# Mutating a minibinder against a Spirochaetales acyl carrier protein

The target was an acyl carrier protein from Spirochaetales, a member of the family that carries growing chains during fatty acid synthesis.

Target sequence: MSNNEVFEKVKAIIADKLAVDEDSITRDSSFVNDLKADSMDILDLVSGFEEEFDITIPDDKGRAFETVGEAVDYLATLI

Starting binder, 87 residues: SEEEEEEEAEKKFEKFMAFFEKERAKIRELLKKGGDDPKNKEKIIRIARRLLIQVEIVRPKVPHRPEYQKQLKEIEKELESILKAVQ

Folding the sequences together gives this model.
Amino acid sequence: MSNNEVFEKVKAIIADKLAVDEDSITRDSSFVNDLKADSMDILDLVSGFEEEFDITIPDDKGRAFETVGEAVDYLATLI
Amino acid sequence: SEEEEEEEAEKKFEKFMAFFEKERAKIRELLKKGGDDPKNKEKIIRIARRLLIQVEIVRPKVPHRPEYQKQLKEIEKELESILKAVQ
């Protein structure tokens, strides 16, 4: 799966779980600062990524993502 | 204030419950697909253990809500039963 294909799927998941406009999400969007995610939101997102891509994300890695692009790049290396 | 602290605790508990319900639904779906499949078992175990950690994080945040404490205990029992059954 290409990095861009991963990005499109990640955008859809973020929009759904955080109730934000999918078109407003960029690779540079910060989960905390731009998308206003709290710690439970981050866990919900990570769980959603794991399910969508059929992978396991270590807890320390999931907490380390600062931007959408970082999450996408990491996920793309696993798939 | 006490009123603000109680509202914040209620909000945190409700957010946890929403998350728990979604994750429990994932466990139920995995059991439906095949609870004996090692890949499904591994996912169920991971979800259940993650939820048990969240129960322990939430429990001290609602110390004066006996109804919430009862719900958390029931959730804990359910998750432990699931872990016992799939291991």

The site was a largely helical, acidic surface running from target Asp38 to Arg63, with hydrophobic Met40, Leu43 and Val46 among the carboxylates. The binder faced it with helix 1 (including Lys15 to Lys26) and helix 2 (including Lys39 to Gln54). All structures and outcomes here were computed, so the effects are plausible but unverified predictions. Each mutant was built on the running best and compared with it. Every mutation refers to the binder.

## 1. p.Glu23Gln/p.Arg50Lys/p.Gln54Met

Binder Glu23 hydrogen-bonded to target Ser47, Arg50 paired with target Glu50 and Asp59, and Gln54 lay against target Met40 and Leu43. The mutant scored below the starting design. Met54 kept the packing, but Gln23 made no steady contact, and Lys50 gained target Ser47 while losing Asp59. Lysine may have spanned the separated carboxylates less well than arginine.

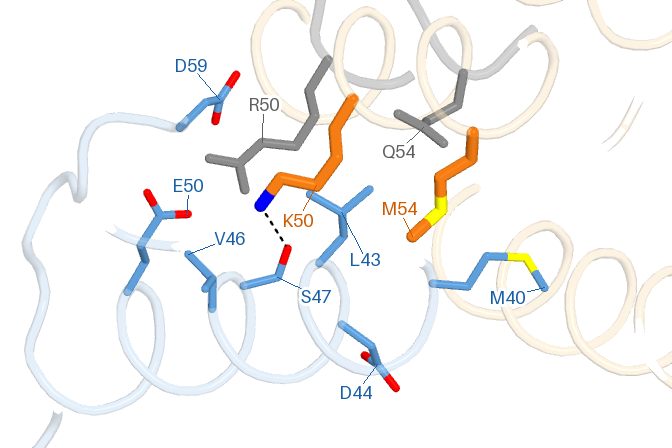
Close-up of p.Arg50Lys/p.Gln54Met with target Met40, Leu43, Glu50 and Asp59, showing old side chains in gray, new ones in orange and target residues in blue. In every panel, a dashed line is a polar contact in that particular model; only those that persist from model to model count as bonds in the text.

## 2. p.Lys15Leu/p.Phe19Ala/p.Lys22Asn

Binder Lys15 formed salt bridges with target Asp38 and Asp41, Phe19 covered target Met40, Leu43 and Asp44, and Lys22 paired with that same aspartate. Predicted affinity was far lower. No reliable complex emerged, plausibly because helix 1 lost charge pairing and hydrophobic bulk together.

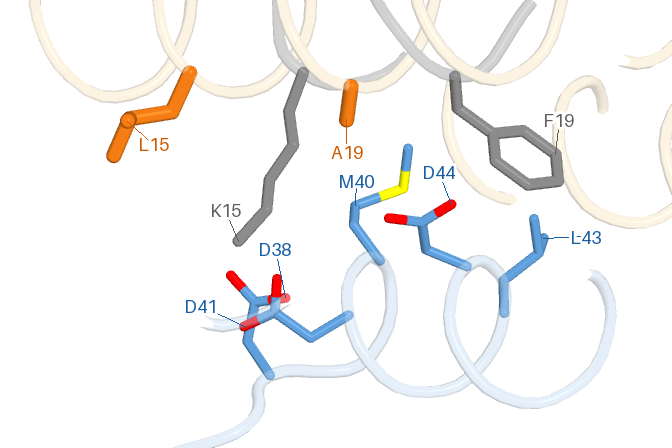
p.Lys15Leu/p.Phe19Ala beside target Asp38, Met40, Asp41 and Leu43.

## 3. p.Phe19Ile/p.Lys22Ser/p.Glu56Asp

Besides their contacts with target Asp44, binder Phe19 touched the hydrophobic patch and Lys22 sat near like-charged target Lys17. Glu56, on helix 2, had no steady partner. This mutant was predicted to bind more tightly and became the running best. Ile19 retained target Met40 and Asp44, Ser22 and Asp56 made no lasting contacts, and binder Gln54 gained a hydrogen bond to target Ser39. Less bulk and less repulsion may have let the helices settle.

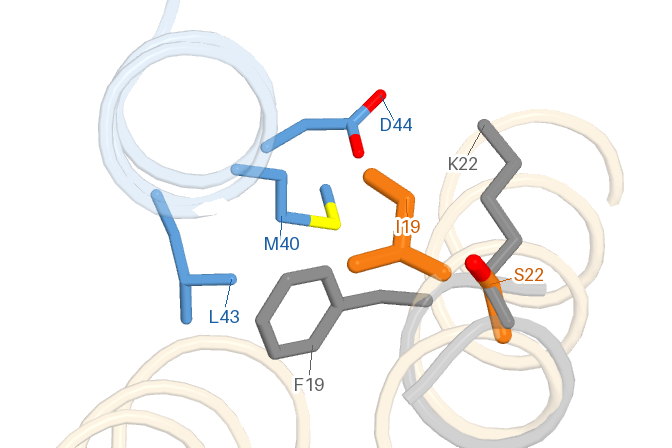
p.Phe19Ile/p.Lys22Ser with target Met40, Leu43 and Asp44.

## 4. p.Lys15Tyr/p.Glu42Arg/p.Arg46Met

Binder Lys15 held target Asp38 and Asp41, while Glu42 grazed target Thr56. Arg46 lay along the target loop, bonding to the Ile57 backbone and pairing with Asp59. The mutant scored far below the running best and could not be docked with confidence. Arg42 apparently did not compensate for removing positive anchors from both helices.

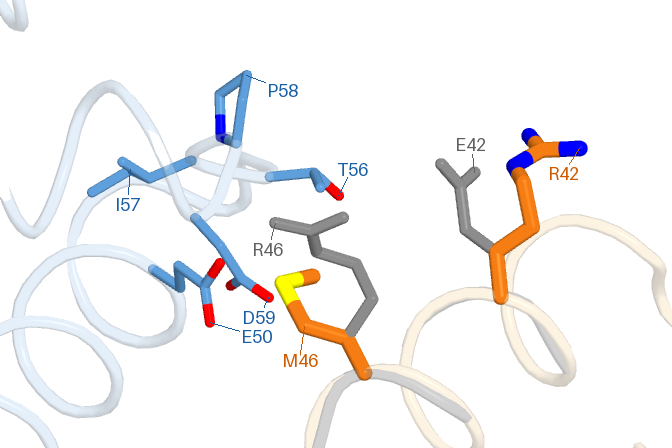
p.Glu42Arg/p.Arg46Met laid onto the earlier design's pose, with target Glu50, Thr56, Ile57 and Asp59.

## 5. p.Ile19Asn/p.Glu23Arg/p.Lys43Leu

Binder Ile19 rested on target Met40 and Asp44, Glu23 touched target Leu43 and Ser47, and Lys43 paired with target Asp54. The mutations were expected to reduce affinity sharply. The binding mode was unresolved, but lost hydrophobic cover and a lost salt bridge could both have contributed.

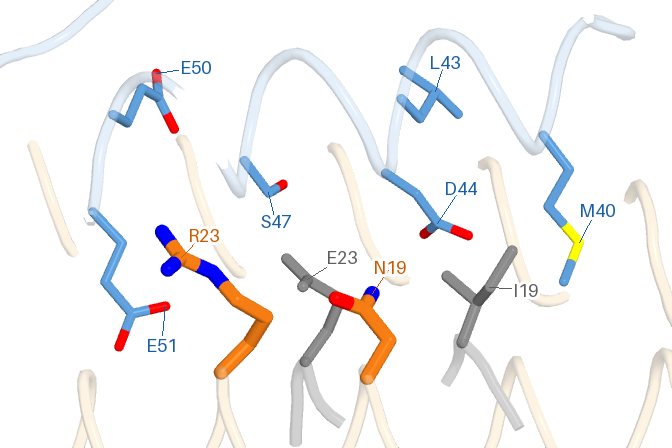
p.Ile19Asn/p.Glu23Arg near target Met40, Leu43, Asp44 and Ser47.

## 6. p.Glu23Asn/p.Lys39Ile/p.Glu42Asp

Binder Glu23 bonded to target Ser47 but also lay close to negatively charged target Asp44. Lys39 had no steady contact in the running best, and Glu42 only brushed target Thr56. Predicted affinity was much higher, and all three mutations were carried forward. Asn23 hydrogen-bonded to target Asp44, and binder Arg50 picked up target Val46 and Ser47. Ile39 and Asp42 lacked steady partners, so turning a repulsion into a hydrogen bond was the likeliest explanation, although p.Glu23Asn was not tested alone.

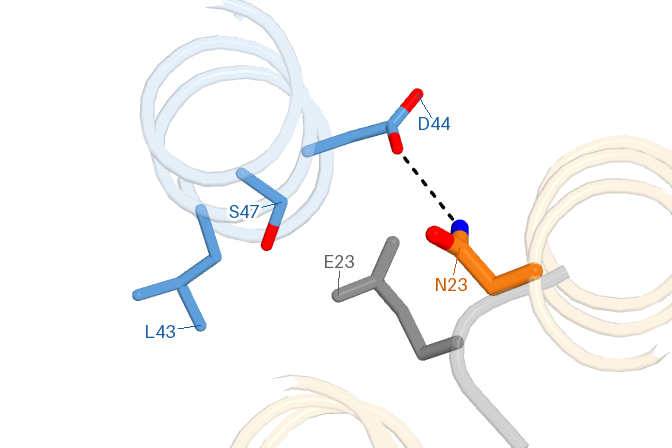
p.Glu23Asn with target Leu43, Asp44 and Ser47.

## 7. p.Lys26Ile/p.Arg46Met/p.Gln54Asn

Binder Lys26 paired with target Glu51, Arg46 engaged target Glu50, Thr56 and the Ile57 backbone, and Gln54 contacted target Met40 and Leu43. The model predicted weaker binding. Ile26 and Met46 only skimmed the surface, and the shorter Asn54 reached only target Met40. The missing salt bridges probably accounted for part of the decline.

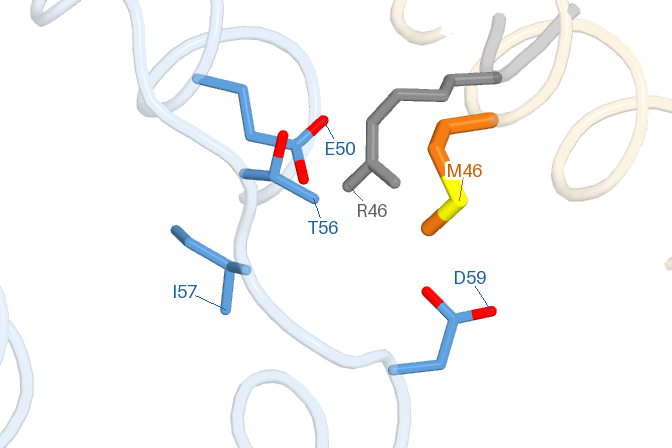
p.Arg46Met beside target Glu50, Thr56, Ile57 and Asp59.

## 8. p.Lys12Glu/p.Lys15Ile/p.Gln54Phe

On helix 1, binder Lys12 grazed target Met40 and Lys15 bridged target Asp38 and Asp41. Gln54 bonded to the target Met40 backbone and touched Leu43. The mutant scored far lower, with no dependable placement on the target. A more negative helix 1 likely suited the aspartates poorly, and Phe54 may have added crowding.

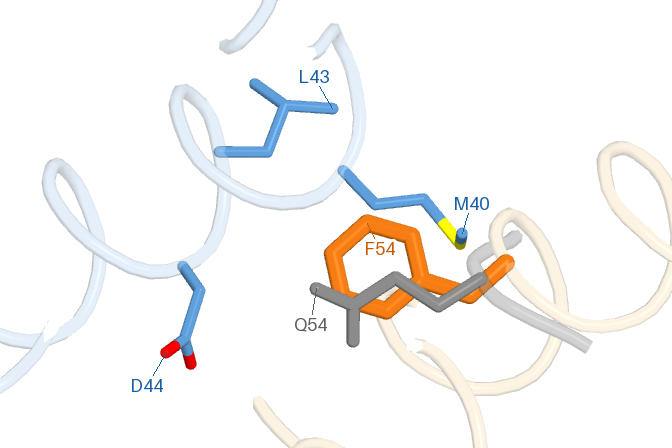
p.Gln54Phe with target Met40, Leu43 and Asp44.

## 9. p.Lys12Ile/p.Phe16Tyr/p.Ile53Arg

Binder Lys12 and Phe16 bordered target Met40, the former only lightly, and Ile53 on helix 2 covered target Leu43. A large drop in affinity was predicted. Ile12 and Tyr16 made much the same contacts as their predecessors, whereas Arg53 left target Leu43 for a salt bridge with Asp59. That pairing seemed a poor exchange for hydrophobic packing.

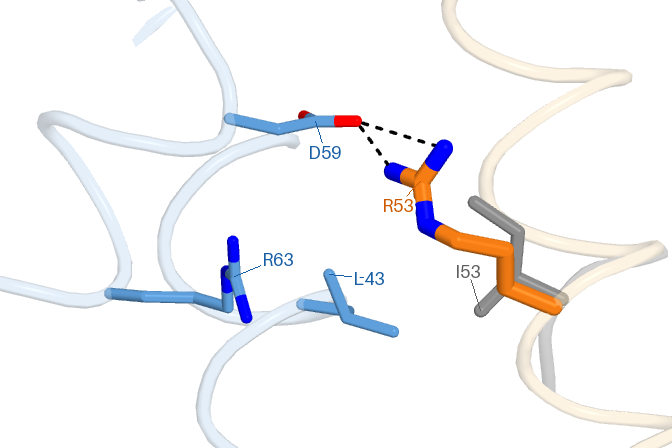
p.Ile53Arg with target Leu43, Asp59 and Arg63.

## 10. p.Lys15Asp/p.Arg46Phe/p.Arg50Tyr

Binder Lys15 paired with target Asp38 and Asp41. Arg46 and Arg50 shared target Glu50 and the Ile57 backbone, with Arg50 also reaching Asp59. The mutant was predicted to bind much more weakly, and its position on the target was uncertain. Aromatic rings could not form the arginines' salt bridges, and Asp15 would presumably have repelled the aspartates.

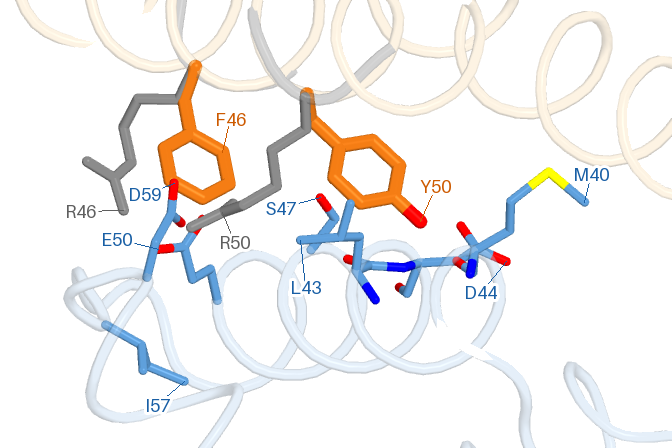
p.Arg46Phe/p.Arg50Tyr laid onto the earlier design's pose, with target Ser47, Glu50, Ile57 and Asp59.

## 11. p.Lys15Arg/p.Ile53Asp/p.Ile57Ser

Binder Lys15 engaged target Asp38 and Asp41, while on helix 2 Ile53 covered target Leu43 and Ile57 covered target Ser39 and Met40. Predicted affinity fell steeply. Arg15 paired with target Asp41 and Asp44, Ser57 bonded to target Ser39, and Asp53 paired with target Arg63 but approached like-charged Asp59. These polar contacts apparently could not replace the isoleucines' packing.

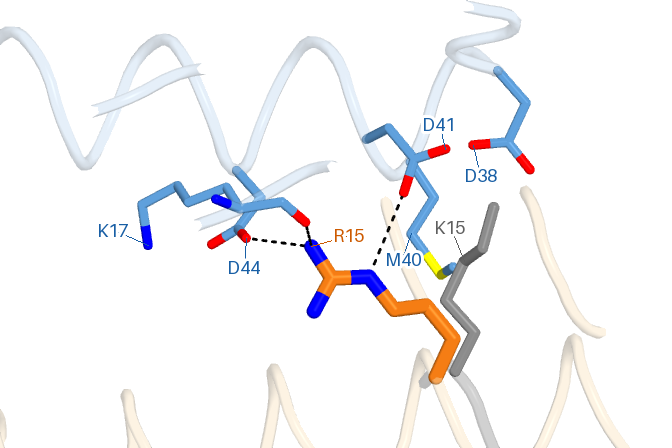
p.Lys15Arg among target Lys17, Asp38, Asp41 and Asp44.

## 12. p.Glu7Ala/p.Lys26Arg/p.Gln54Ile

Binder Glu7, on helix 1, had no steady contact. Lys26 paired with target Glu51 near target Lys17, and Gln54 placed a polar amide against target Met40 and Leu43. The mutations were expected to enhance affinity, making this the new running best. Ala7 stayed clear of the target, and Arg26 kept the salt bridge without the close approach to Lys17. Ile54 packed on target Met40 and Leu43, joined by binder Val58 and Arg50, respectively. Better hydrophobic cover and reduced repulsion may both have helped.

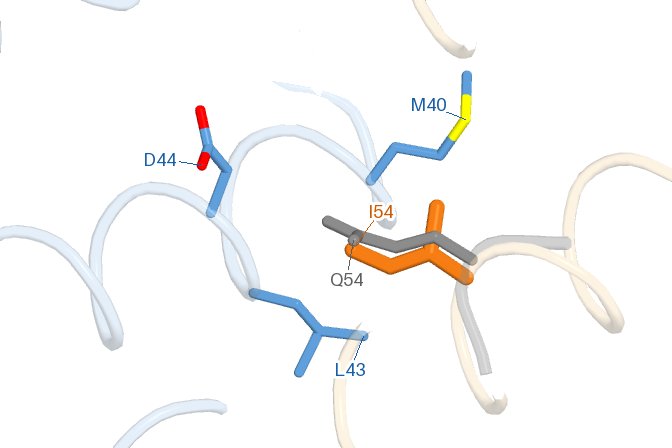
p.Gln54Ile against target Met40, Leu43 and Asp44.

## 13. p.Lys12Arg/p.Arg26Lys/p.Arg46Thr

Binder Lys12 now paired with target Asp38, Arg26 with target Glu51, and Arg46 with target Glu50 beside the loop. The mutant scored below the running best. Arg12 lost its salt bridge, Lys26 again neared target Lys17, and Thr46 hardly reached target Glu50. Any of these changes could have contributed.

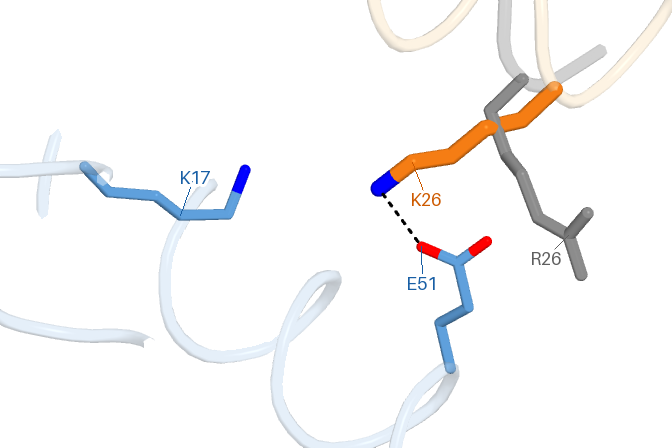
p.Arg26Lys with target Lys17 and Glu51.

## 14. p.Lys43Ala/p.Ile53Arg/p.Ile57Lys

Binder Lys43 paired with target Asp54, and Ile53 and Ile57 lay over target Leu43, Ser39 and Met40. Binding was predicted to be far weaker. Ala43 lost contact, and binder Arg46 switched from target Glu50 to Asp54. Arg53 again turned to target Asp59, while Lys57 touched target Ser39 and Leu43 but not Met40. Even on this acidic target, positive charge seemed ill suited to the hydrophobic patch.

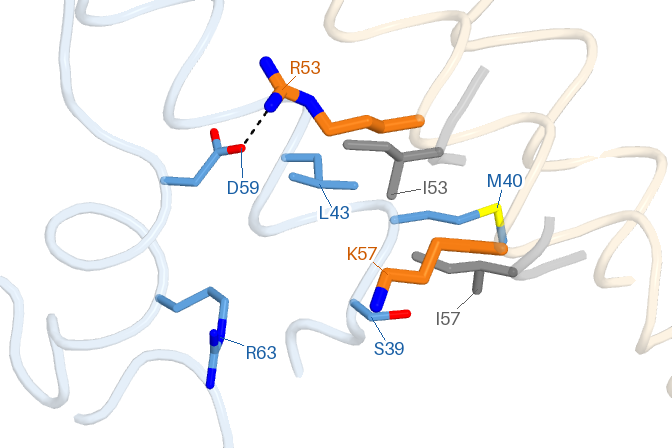
p.Ile53Arg/p.Ile57Lys with target Ser39, Met40, Leu43 and Asp59.

## 15. p.Ile19Asn/p.Asn23Ser/p.Arg26Glu

Binder Ile19 packed against target Met40 and Asp44, Asn23 bonded to that aspartate, and Arg26 paired with target Glu51. Predicted affinity was far lower. Asn19 bonded to target Asp44 but left Met40, Ser23 had no steady partner, and Glu26 faced like-charged target Glu51. Repulsion and lost packing probably loosened helix 1, as binder Lys15 also released target Asp38.

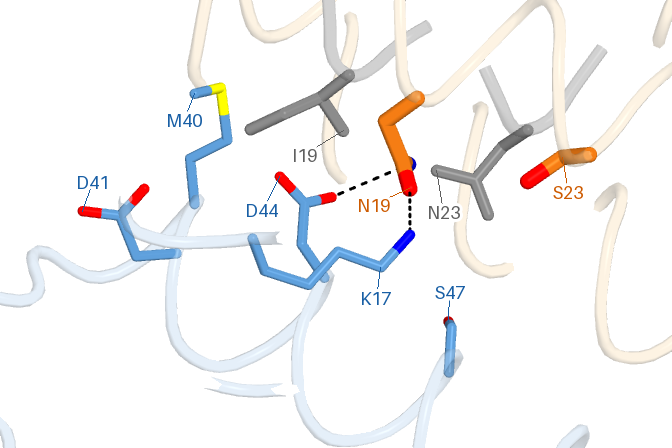
p.Ile19Asn/p.Asn23Ser near target Met40, Asp44 and Ser47.

## 16. p.Ile19Thr/p.Lys43Arg/p.Arg46Gly

Binder Ile19 touched target Met40 and Asp44, Lys43 paired with target Asp54, and Arg46 held target Glu50 and the loop. This combination scored far below the running best. Arg43 preserved the salt bridge, but Gly46 made no steady contact, and Thr19 lost target Met40, as did binder Ile57 and Val58. Uncovering the methionine and releasing the loop were likely causes, and glycine may also have destabilized helix 2.

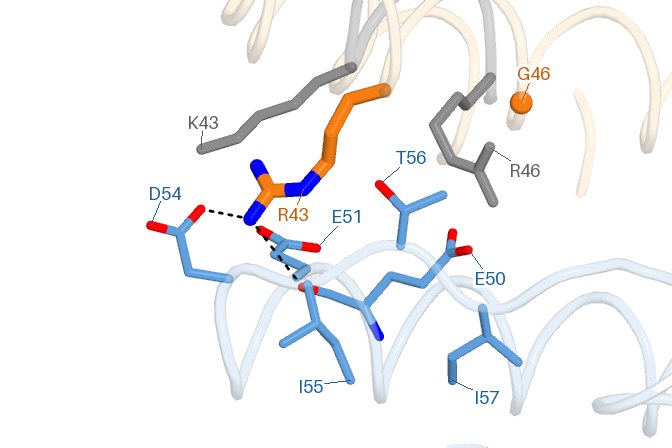
p.Lys43Arg/p.Arg46Gly with target Glu50, Asp54, Thr56 and Ile57.

## 17. p.Lys12Tyr/p.Lys15His/p.Ile19Phe

Binder Lys12 and Lys15 both paired with target Asp38, and Lys15 with Asp41 as well. Both joined Ile19 around target Met40. The mutations were expected to reduce affinity greatly. All the new rings touched target Met40, and His15 hydrogen-bonded to Asp41, but the lysines' salt bridges were gone. Binder Ile53 and Ile57 also lost packing, suggesting that the added bulk displaced helix 2.

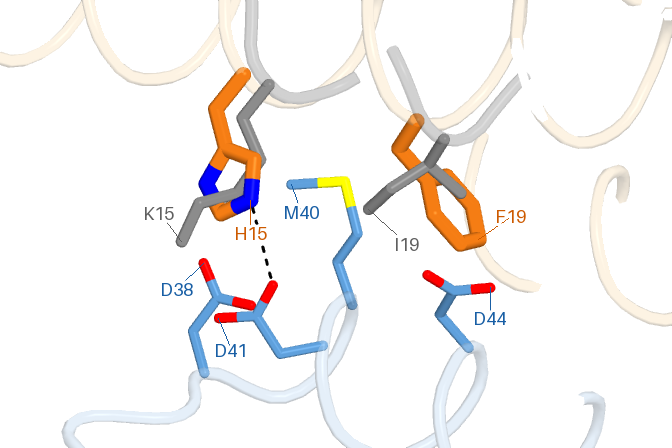
p.Lys15His/p.Ile19Phe with target Asp38, Met40, Asp41 and Asp44.

## 18. p.Lys15Arg/p.Lys43Arg/p.Ile54Met

Binder Lys15 bridged target Asp38 and Asp41, Lys43 paired with target Asp54, and Ile54 covered target Met40 and Leu43. Predicted affinity was essentially unchanged, and the running best was retained. Arg15 kept target Asp41 and traded Asp38 for the Lys17 backbone, while Arg43 and Met54 preserved their predecessors' contacts. Conserving charge and hydrophobicity appeared sufficient, which suggested that Arg15 and Arg43 were not the main liabilities in mutants 11 and 16.

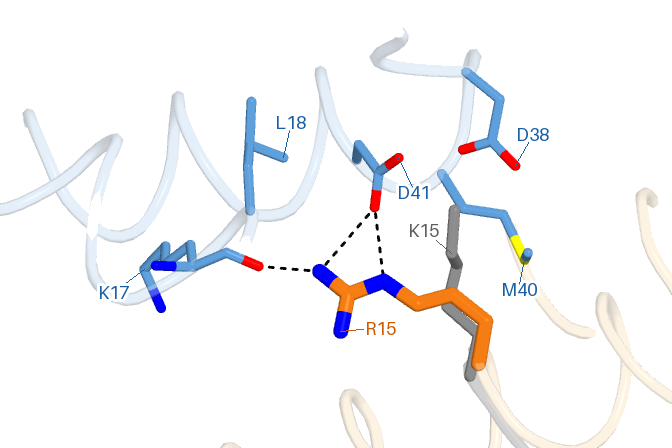
p.Lys15Arg with target Lys17, Asp38, Met40 and Asp41.

## The final design and what the predictions favored

Mutant 12 was the overall best, incorporating the mutations of mutants 3 and 6. It scored far above the starting design, and its interface was modelled with confidence.

Final sequence: SEEEEEAEAEKKFEKFMAIFESNRARIRELLKKGGDDPINKDKIIRIARRLLIIVDIVRPKVPHRPEYQKQLKEIEKELESILKAVQ

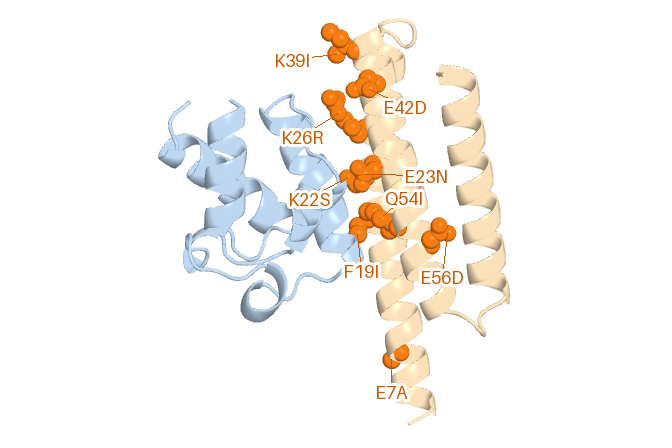
The whole final complex, with the target in pale blue, the binder in pale orange and side chains that differ from the start as orange spheres.

The predictions favored a hydrophobic center over target Met40 and Leu43, supplied by binder Phe16, Ile19, Ile53, Ile54, Ile57 and Val58. Methionine appeared tolerable at binder position 54. Around this center they favored long, positive side chains: binder Lys12 and Lys15 for target Asp38 and Asp41, Arg26 for target Glu51, and Lys43 for target Asp54. Binder Arg46 and Arg50 served target Glu50, the loop and Asp59. Arginine seemed acceptable at binder positions 15 and 43, and position 23 appeared to suit a neutral hydrogen-bond donor, asparagine, facing target Asp44.

The predictions disfavored mutants with small or polar residues at binder position 19, charged or polar residues at 53 and 57, or acids facing the target's carboxylates. The same held for those that removed the positive charge at 15 or replaced Arg46 or Arg50. Because mutations always came in groups, these preferences were inferred from recurring patterns rather than isolated effects.